Side-chain swaps in a nanobody against a phage ABA sandwich domain protein

The target was a phage ABA sandwich domain-containing protein from Bacillaceae.

Target sequence: MDKTEIIARRILGWKLNRWDRWYDPETKQFISVADFQPAHRLEHALMIVNRLKQTGYDYKVIENHHVCFNGICASGASLAEAITEAAYAIADNSQVADGWL

Starting nanobody, numbered sequentially rather than by an antibody scheme: QVQLVESGGGVVQAGGSLRLSCAASGSPLSSYNNAWYRQAPGNVRRLVAAILRDDGAKNYEDSVRGRFTISRDNAENTVSLQMNSLKPEDTAIYYCNVVGNFWASRGDEESWGQGTQVTVSS

Co-folded model of the target and the binder:
Amino acid sequence: MDKTEIIARRILGWKLNRWDRWYDPETKQFISVADFQPAHRLEHALMIVNRLKQTGYDYKVIENHHVCFNGICASGASLAEAITEAAYAIADNSQVADGWL
Amino acid sequence: QVQLVESGGGVVQAGGSLRLSCAASGSPLSSYNNAWYRQAPGNVRRLVAAILRDDGAKNYEDSVRGRFTISRDNAENTVSLQMNSLKPEDTAIYYCNVVGNFWASRGDEESWGQGTQVTVSS
């Protein structure tokens, strides 16, 4: 399971169906697996930031490509990559079960 | 229901400056994560700058960092984008919207304004 999938399931609460589409229970929208690219699109990375802030994390950008959620920090070649890496570190240590439709 | 109107676009030479404005009605902009997006011909709409509701944190796409500044005026209920050191690559239609709601508004004209054209000539 790749980083993007782990983040979608454990941070965003999305569920995967058998046609390779994410389901977001909050908006009731389907998103193709290929369309969610948080490491490459800042708008997708900022959705992750918004969700983490709603759950109580403090978001800080220390330098252009160095971000922290509380004490969990990461860097990347871009801001979007840095956010994705930090979010992955949170999601990888999560005990949230993977959701399926 | 927030209604958003973009303005301030135009034609400018490379190295020039423009200030875009987004006026909102229906709800306070401070209740949302506000953002500017742009769409160049043949490309998808992409976020270039965001200002977050809680702490006012500003986030920029790498290609505009240091040149663009997003700001919010709560009294006027506006979000602005100051664009300095403009390059031909900045040529696009610029839109304002919220962060994280673009999936629901995809293909839905109610969620996006008409945008404002920015053209940067060499």
């Amino acid at each position: 399971m790749d980083k993007t999938e782990i983040i979608a399931r454990r941070i965003l609460g999305w569920k995967l169906n058998r046609w390779d589409r994410w389901y977001d229970p909050e908006t009731k929208q389907f998103i193709s697996v290929a369309d969610f690219q948080p490491a490459h699109r800042l708008e997708h990375a900022l959705m992750i930031v918004n969700r983490l802030k709603q759950t109580g994390y403090d978001y800080k950008v220390i330098e252009n490509h160095h971000v922290c959620f509380n004490g969990i920090c990461a860097s990347g070649a871009s801001l979007a990559e840095a956010i994705t890496e930090a979010a992955y570190a949170i999601a990888d240590n999560s005990q949230v079960a993977d959701g399926w439709l | 229901q927030v209604q958003l109107v973009e303005s301030g676009g135009g034609v400018v030479q490379a190295g020039g400056s423009l200030r875009l404005s987004c006026a909102a009605s229906g709800s306070p902009l401070s209740s949302y994560n506000n953002a500017w997006y742009r769409q160049a011909p043949g490309n998808v709409r992409r976020l270039v700058a965001a200002i977050l509701r809680d702490d006012g944190a500003k986030n920029y796409e790498d290609s505009v960092r240091g040149r663009f500044t997003i700001s919010r005026d709560n009294a006027e209920n506006t979000v602005s984008l100051q664009m300095n050191s403009l390059k031909p690559e900045d040529t696009a239609i610029y839109y304002c919207n919220v962060v994280g709601n673009f999936w629901a508004s995809r293909g839905d004209e109610e969620s996006w304004g008409q945008g404002t054209q920015v053209t940067v000539s060499s």

All structures and outcomes came from comparing computer predictions of the complex, and none was measured.

Mutant 1. D54E/D55S, in CDR2, was predicted to bind much more weakly than the starting design, which remained the parent. Binder D55 had formed a salt bridge with target K53, a residue that binder D54 only grazed. The mutant could not be placed reliably on the target. Serine cannot replace the charge in a salt bridge, which may explain the loss, although the two swaps were not separated.

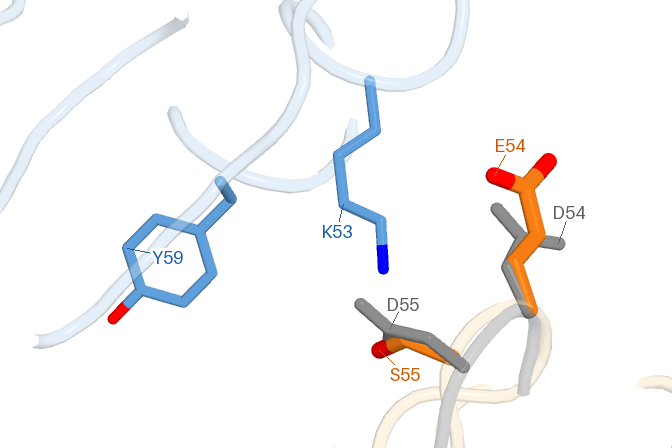
D54E/D55S near target K53 and Y59, with old side chains in gray, new ones in orange and target residues in blue. Each close-up shows one of several predicted models, with close polar atoms joined by dashes; the text counts only contacts that most of the models share.

Mutant 2. L52D/W103M was disfavored by the calculation. In the parent, L52 of CDR2 rested against target Y59, and W103 of CDR3 lay against target I31, H44 and M47. The mutant's contacts were uncertain. Both swaps plausibly cost hydrophobic packing, one by putting a charge beside an aromatic ring and the other by trading a broad indole for a thin, flexible chain.

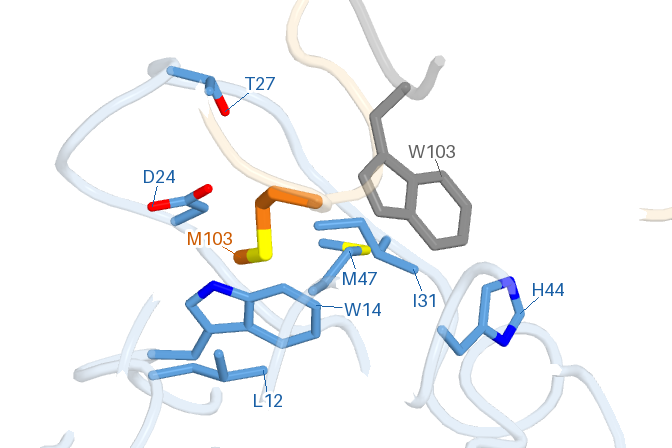
W103M among target L12, W14, D24, T27, I31, H44 and M47.

Mutant 3. With V99Y/F102Y in CDR3, predicted binding was much weaker. Binder V99 had touched target L46, while binder F102 met target E43, H44 and M47. No dependable model of the new complex emerged. Each swap introduced a hydroxyl, which is costly to bury without a hydrogen-bond partner, so either could have been responsible.

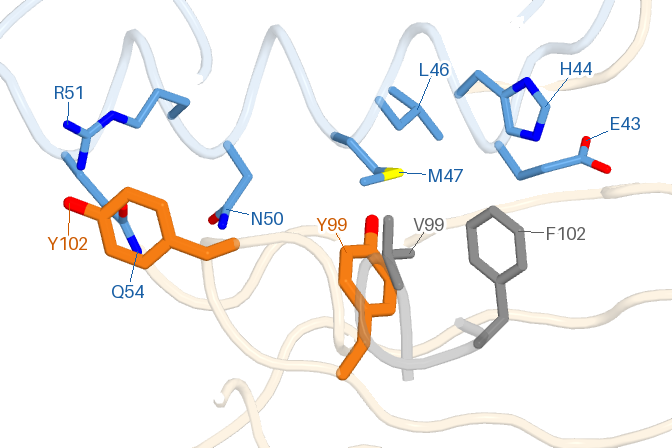
V99Y/F102Y with target E43, H44, L46, M47, N50, R51 and Q54.

Mutant 4. For N33S/L52Y, predicted binding was weaker. The parent's N33, in CDR1, hydrogen-bonded to target N50, and its L52 met target Y59. Serine may have been too short for that bond, or tyrosine too bulky for the leucine's place, but the mutant's position was too uncertain to tell.

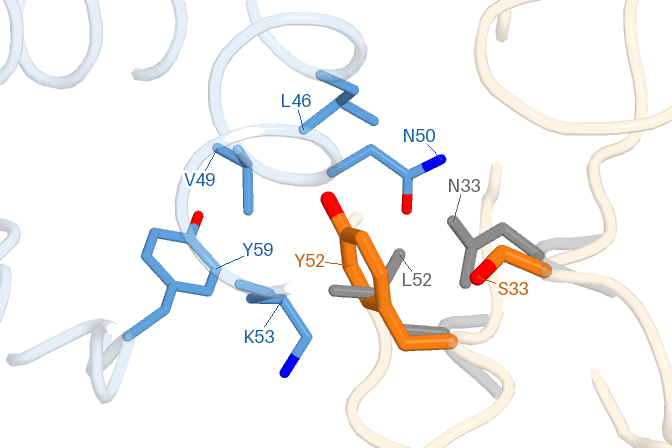
N33S/L52Y beside target L46, V49, N50, K53 and Y59.

Mutant 5. V99F was predicted to bind much more tightly and became the parent. Like valine, the phenylalanine contacted target L46, and its larger nonpolar surface probably covered that leucine better. Nearby contacts also shifted: binder N101 gained hydrogen bonds to target N50 and Q54, binder F102 left target H44 and reached Q29, and binder R106 lost its salt bridge to target D35. Ring size at position 99 was therefore unlikely to explain mutant 3.

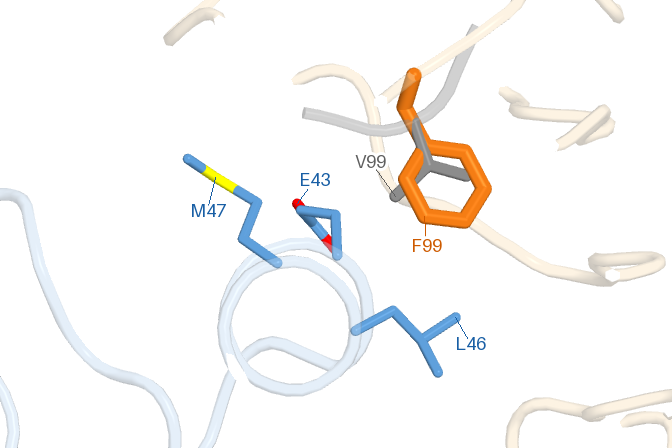
V99F next to target E43, L46 and M47.

Mutant 6. N59S, in CDR2, was strongly disfavored by the calculation. Binder N59 had nestled against target L46, Y59 and L79 while hydrogen-bonding to that same tyrosine. The mutant had no reliable placement. Serine is also polar, but it probably lacked the reach to supply both the packing and the bond.

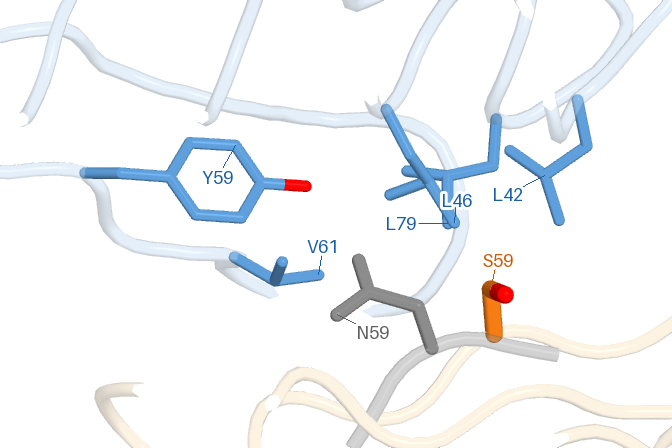
N59S among target L42, L46, Y59, V61 and L79.

Mutant 7. A104P/S105A gave stronger predicted binding, and both swaps were carried forward. Neither CDR3 position touched the target consistently before or after, so contacts did not explain the gain. Proline restricts the backbone and might have steadied the loop beside binder W103, though its effect was not isolated.

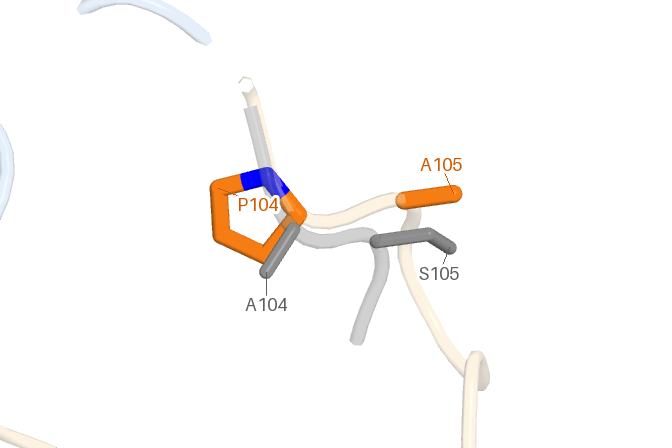
A104P/S105A, with no target residue near enough to be drawn.

Mutant 8. N33D/D54L was predicted to bind much more weakly. Binder D33 kept the hydrogen bond to target N50, but binder N101 lost its own bond to that residue. Binder L54 only brushed target K53 and Q54, gaining little over the aspartate's glancing contact with K53. The new charge may have disturbed the polar network, and the leucine may have been left largely exposed.

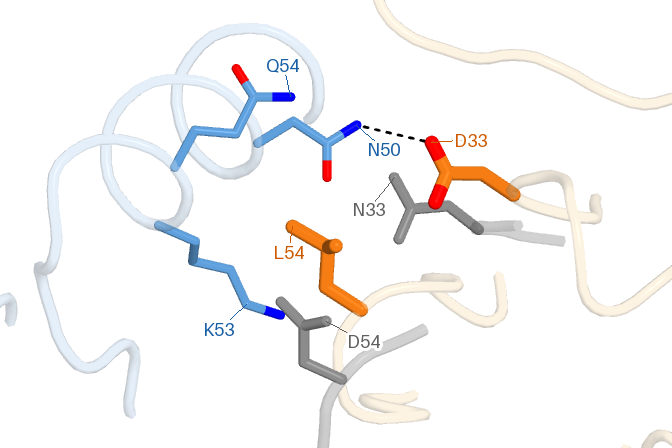
N33D/D54L near target N50, K53 and Q54.

Mutant 9. F99M/F102L weakened predicted binding greatly. Binder M99 still met target L46, but binder L102 gave up the phenylalanine's packing against target Q29 and only skimmed M47. The bond from binder N101 to target N50 also disappeared. Hydrophobic character alone seemed insufficient, perhaps because one or both rings helped hold CDR3 in shape.

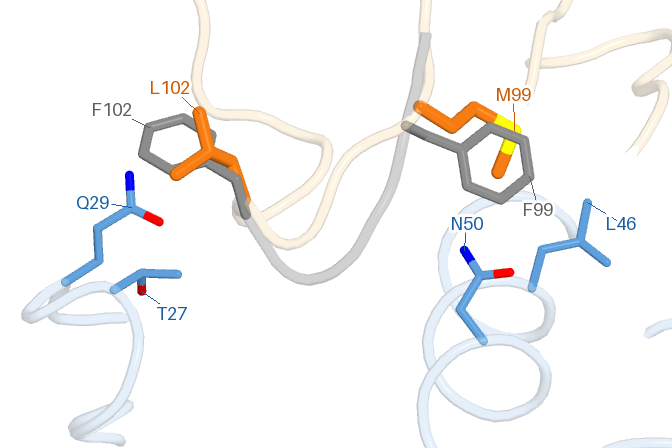
F99M/F102L with target T27, Q29, L46 and N50.

Mutant 10. The calculation strongly disfavored G100K. This CDR3 glycine had lain at the edge of contact with target M47 and N50, whereas the lysine found no consistent partner. Binder F102 picked up target L46 and M47, but binder F99 and framework L47 both lost target L46, and binder N33 lost its bond to target N50. A long, charged side chain apparently could not fit without rearranging the interface.

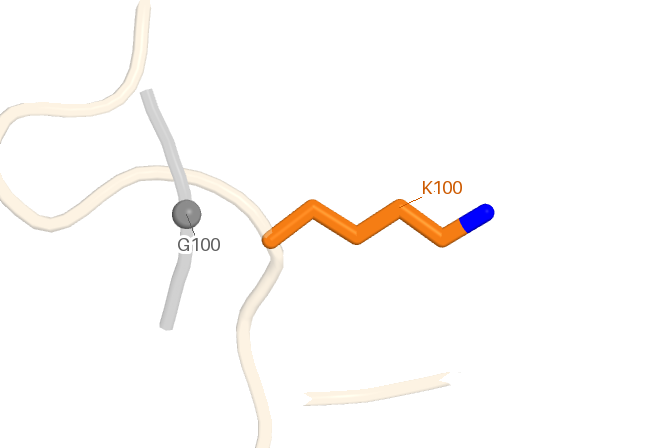
G100K, with no target residue close enough to appear.

Mutant 11. A57I/A105L was favored by the calculation and became the parent. In CDR2, A57 had made no lasting contact, while the larger I57 reached target Y59, the ring already met by binder L52 and N59. Binder position 105 still had no steady partner. Added hydrophobic packing by the isoleucine was the likelier explanation, but neither swap was tested alone.

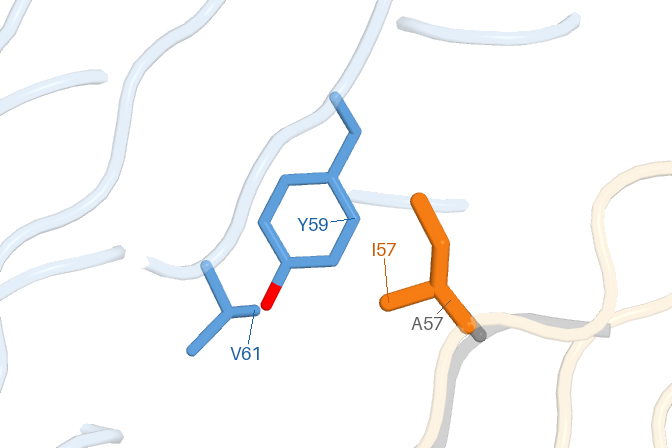
A57I beside target Y59 and V61.

Mutant 12. With A50V/N59V in CDR2, predicted binding was much weaker. Binder A50 had lightly touched target L46, and binder N59 had both packed in that area and hydrogen-bonded to target Y59. The new complex was too uncertain to interpret. Valine might have crowded position 50, and at position 59 it could not form the side-chain bond. Together with mutant 6, this suggested a preference for asparagine there.

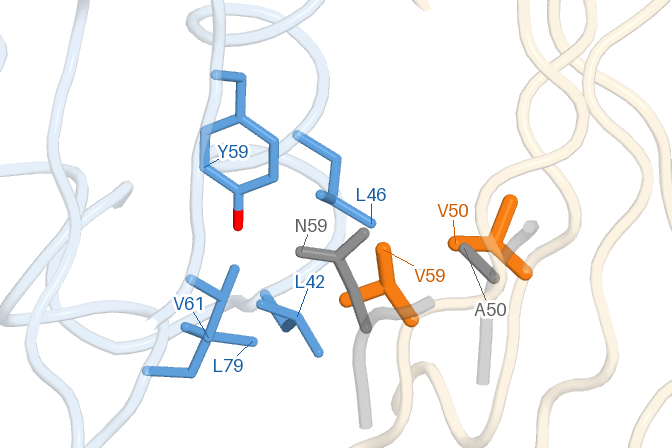
A50V/N59V among target L42, L46, Y59, V61 and L79.

Mutant 13. N33D alone was predicted to bind more weakly. This time the hydrogen bond to target N50 faded to a marginal contact. Binder N101 again lost its bond to that residue, binder F102 lost target Q29, and binder W103 lost target W14. Aspartate resembles asparagine in shape but is charged and cannot donate a side-chain hydrogen bond, which may have unsettled this region both here and in mutant 8.

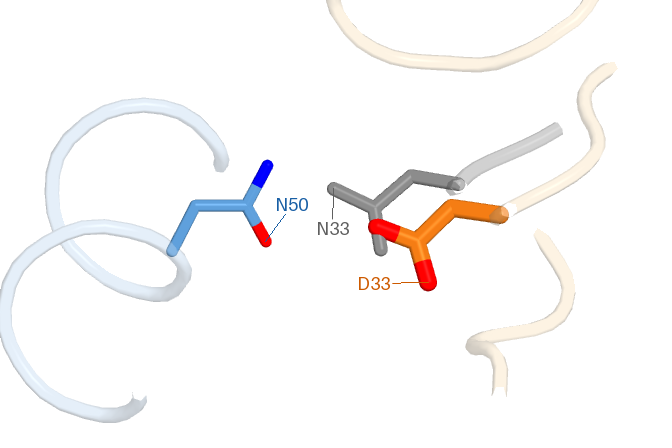
N33D next to target N50.

Mutant 14. N101Y, in CDR3, was disfavored by the calculation. The asparagine had hydrogen-bonded to target N50 and Q54, whereas the tyrosine had only a backbone bond with N50. Binder L105 gained packing against target I31 and H44, and binder R65 replaced D62 in packing against target H65, but binder W103 lost target W14 and its backbone bond with Q29. The new contacts apparently did not repay those lost.

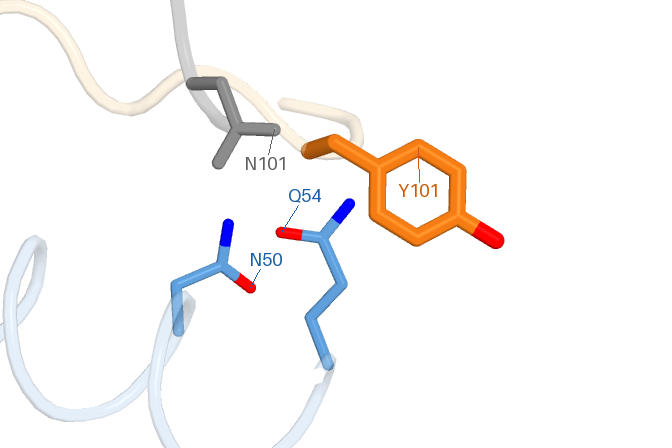
N101Y beside target N50 and Q54.

Mutant 15. D55E/N101Y was predicted to bind much more weakly. Binder Y101 made only faint contact with target T27, N50 and Q54, and binder F102 lost target Q29, although binder G100 gained a backbone bond to target N50. Binder E55 lost the salt bridge to target K53 and sat near the like-charged target D58. The drop exceeded that of N101Y alone, suggesting that glutamate's extra length misplaced the charge.

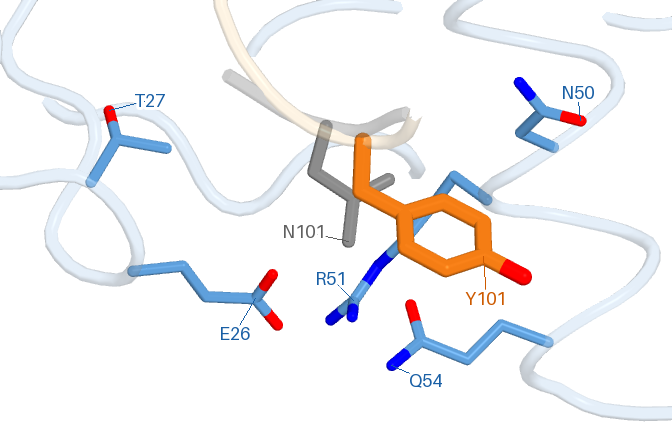
N101Y with target E26, T27, N50, R51 and Q54.

Mutant 16. L52V left predicted binding much weaker. Binder L52 had lain against target Y59, and the mutant could not be positioned with confidence. Valine is also hydrophobic, but it is shorter and branches closer to the backbone, so it probably fell short of the ring.

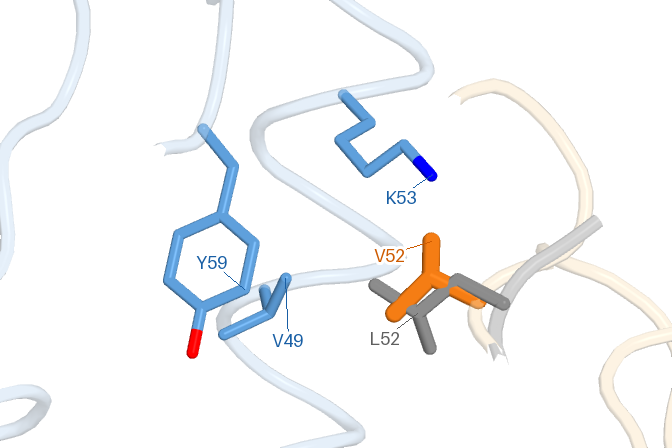
L52V near target V49, K53 and Y59.

The best design was mutant 11, which carried A57I/V99F/A104P/S105L relative to the start. It was predicted to bind much more tightly than the starting nanobody, with a confidently modelled interface.

Final sequence: QVQLVESGGGVVQAGGSLRLSCAASGSPLSSYNNAWYRQAPGNVRRLVAAILRDDGIKNYEDSVRGRFTISRDNAENTVSLQMNSLKPEDTAIYYCNVFGNFWPLRGDEESWGQGTQVTVSS

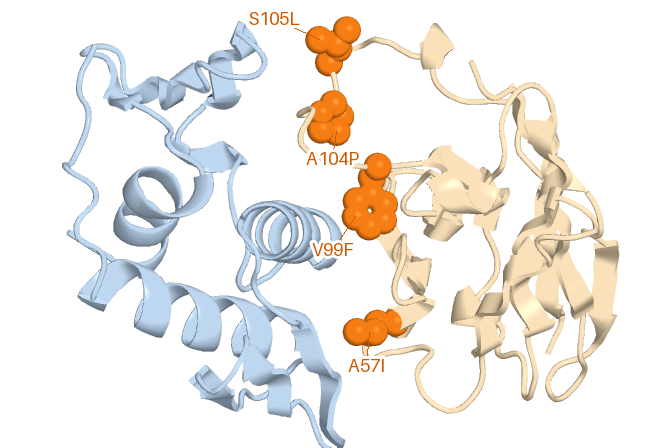
The final complex, with the target in pale blue, the binder in pale orange and side chains that differ from the start as orange spheres.

The predictions favored close hydrophobic cover of target L46 and Y59. Binder F99, from the only single swap to give a large gain, joined framework L47 on the leucine, while binder L52 and I57 met the tyrosine. Binder N59 linked both patches and added a hydrogen bond. In CDR3, the favored design kept F102 against target T27 and Q29, and W103 among target W14, I31, D35, F36, H44 and M47, although these two aromatics were only changed alongside other swaps.

At polar sites, the predictions favored neutral amides at binder positions 33 and 101 for target N50, with the latter also reaching Q54, and a short acid at binder position 55 for target K53. They also favored keeping binder G100, while binder P104 and L105 came with gains without making steady contacts. The swaps to avoid on this evidence were an acid at position 33, lysine at 100, tyrosine at 101, and seemingly mild changes in length at 52, 55 or 59.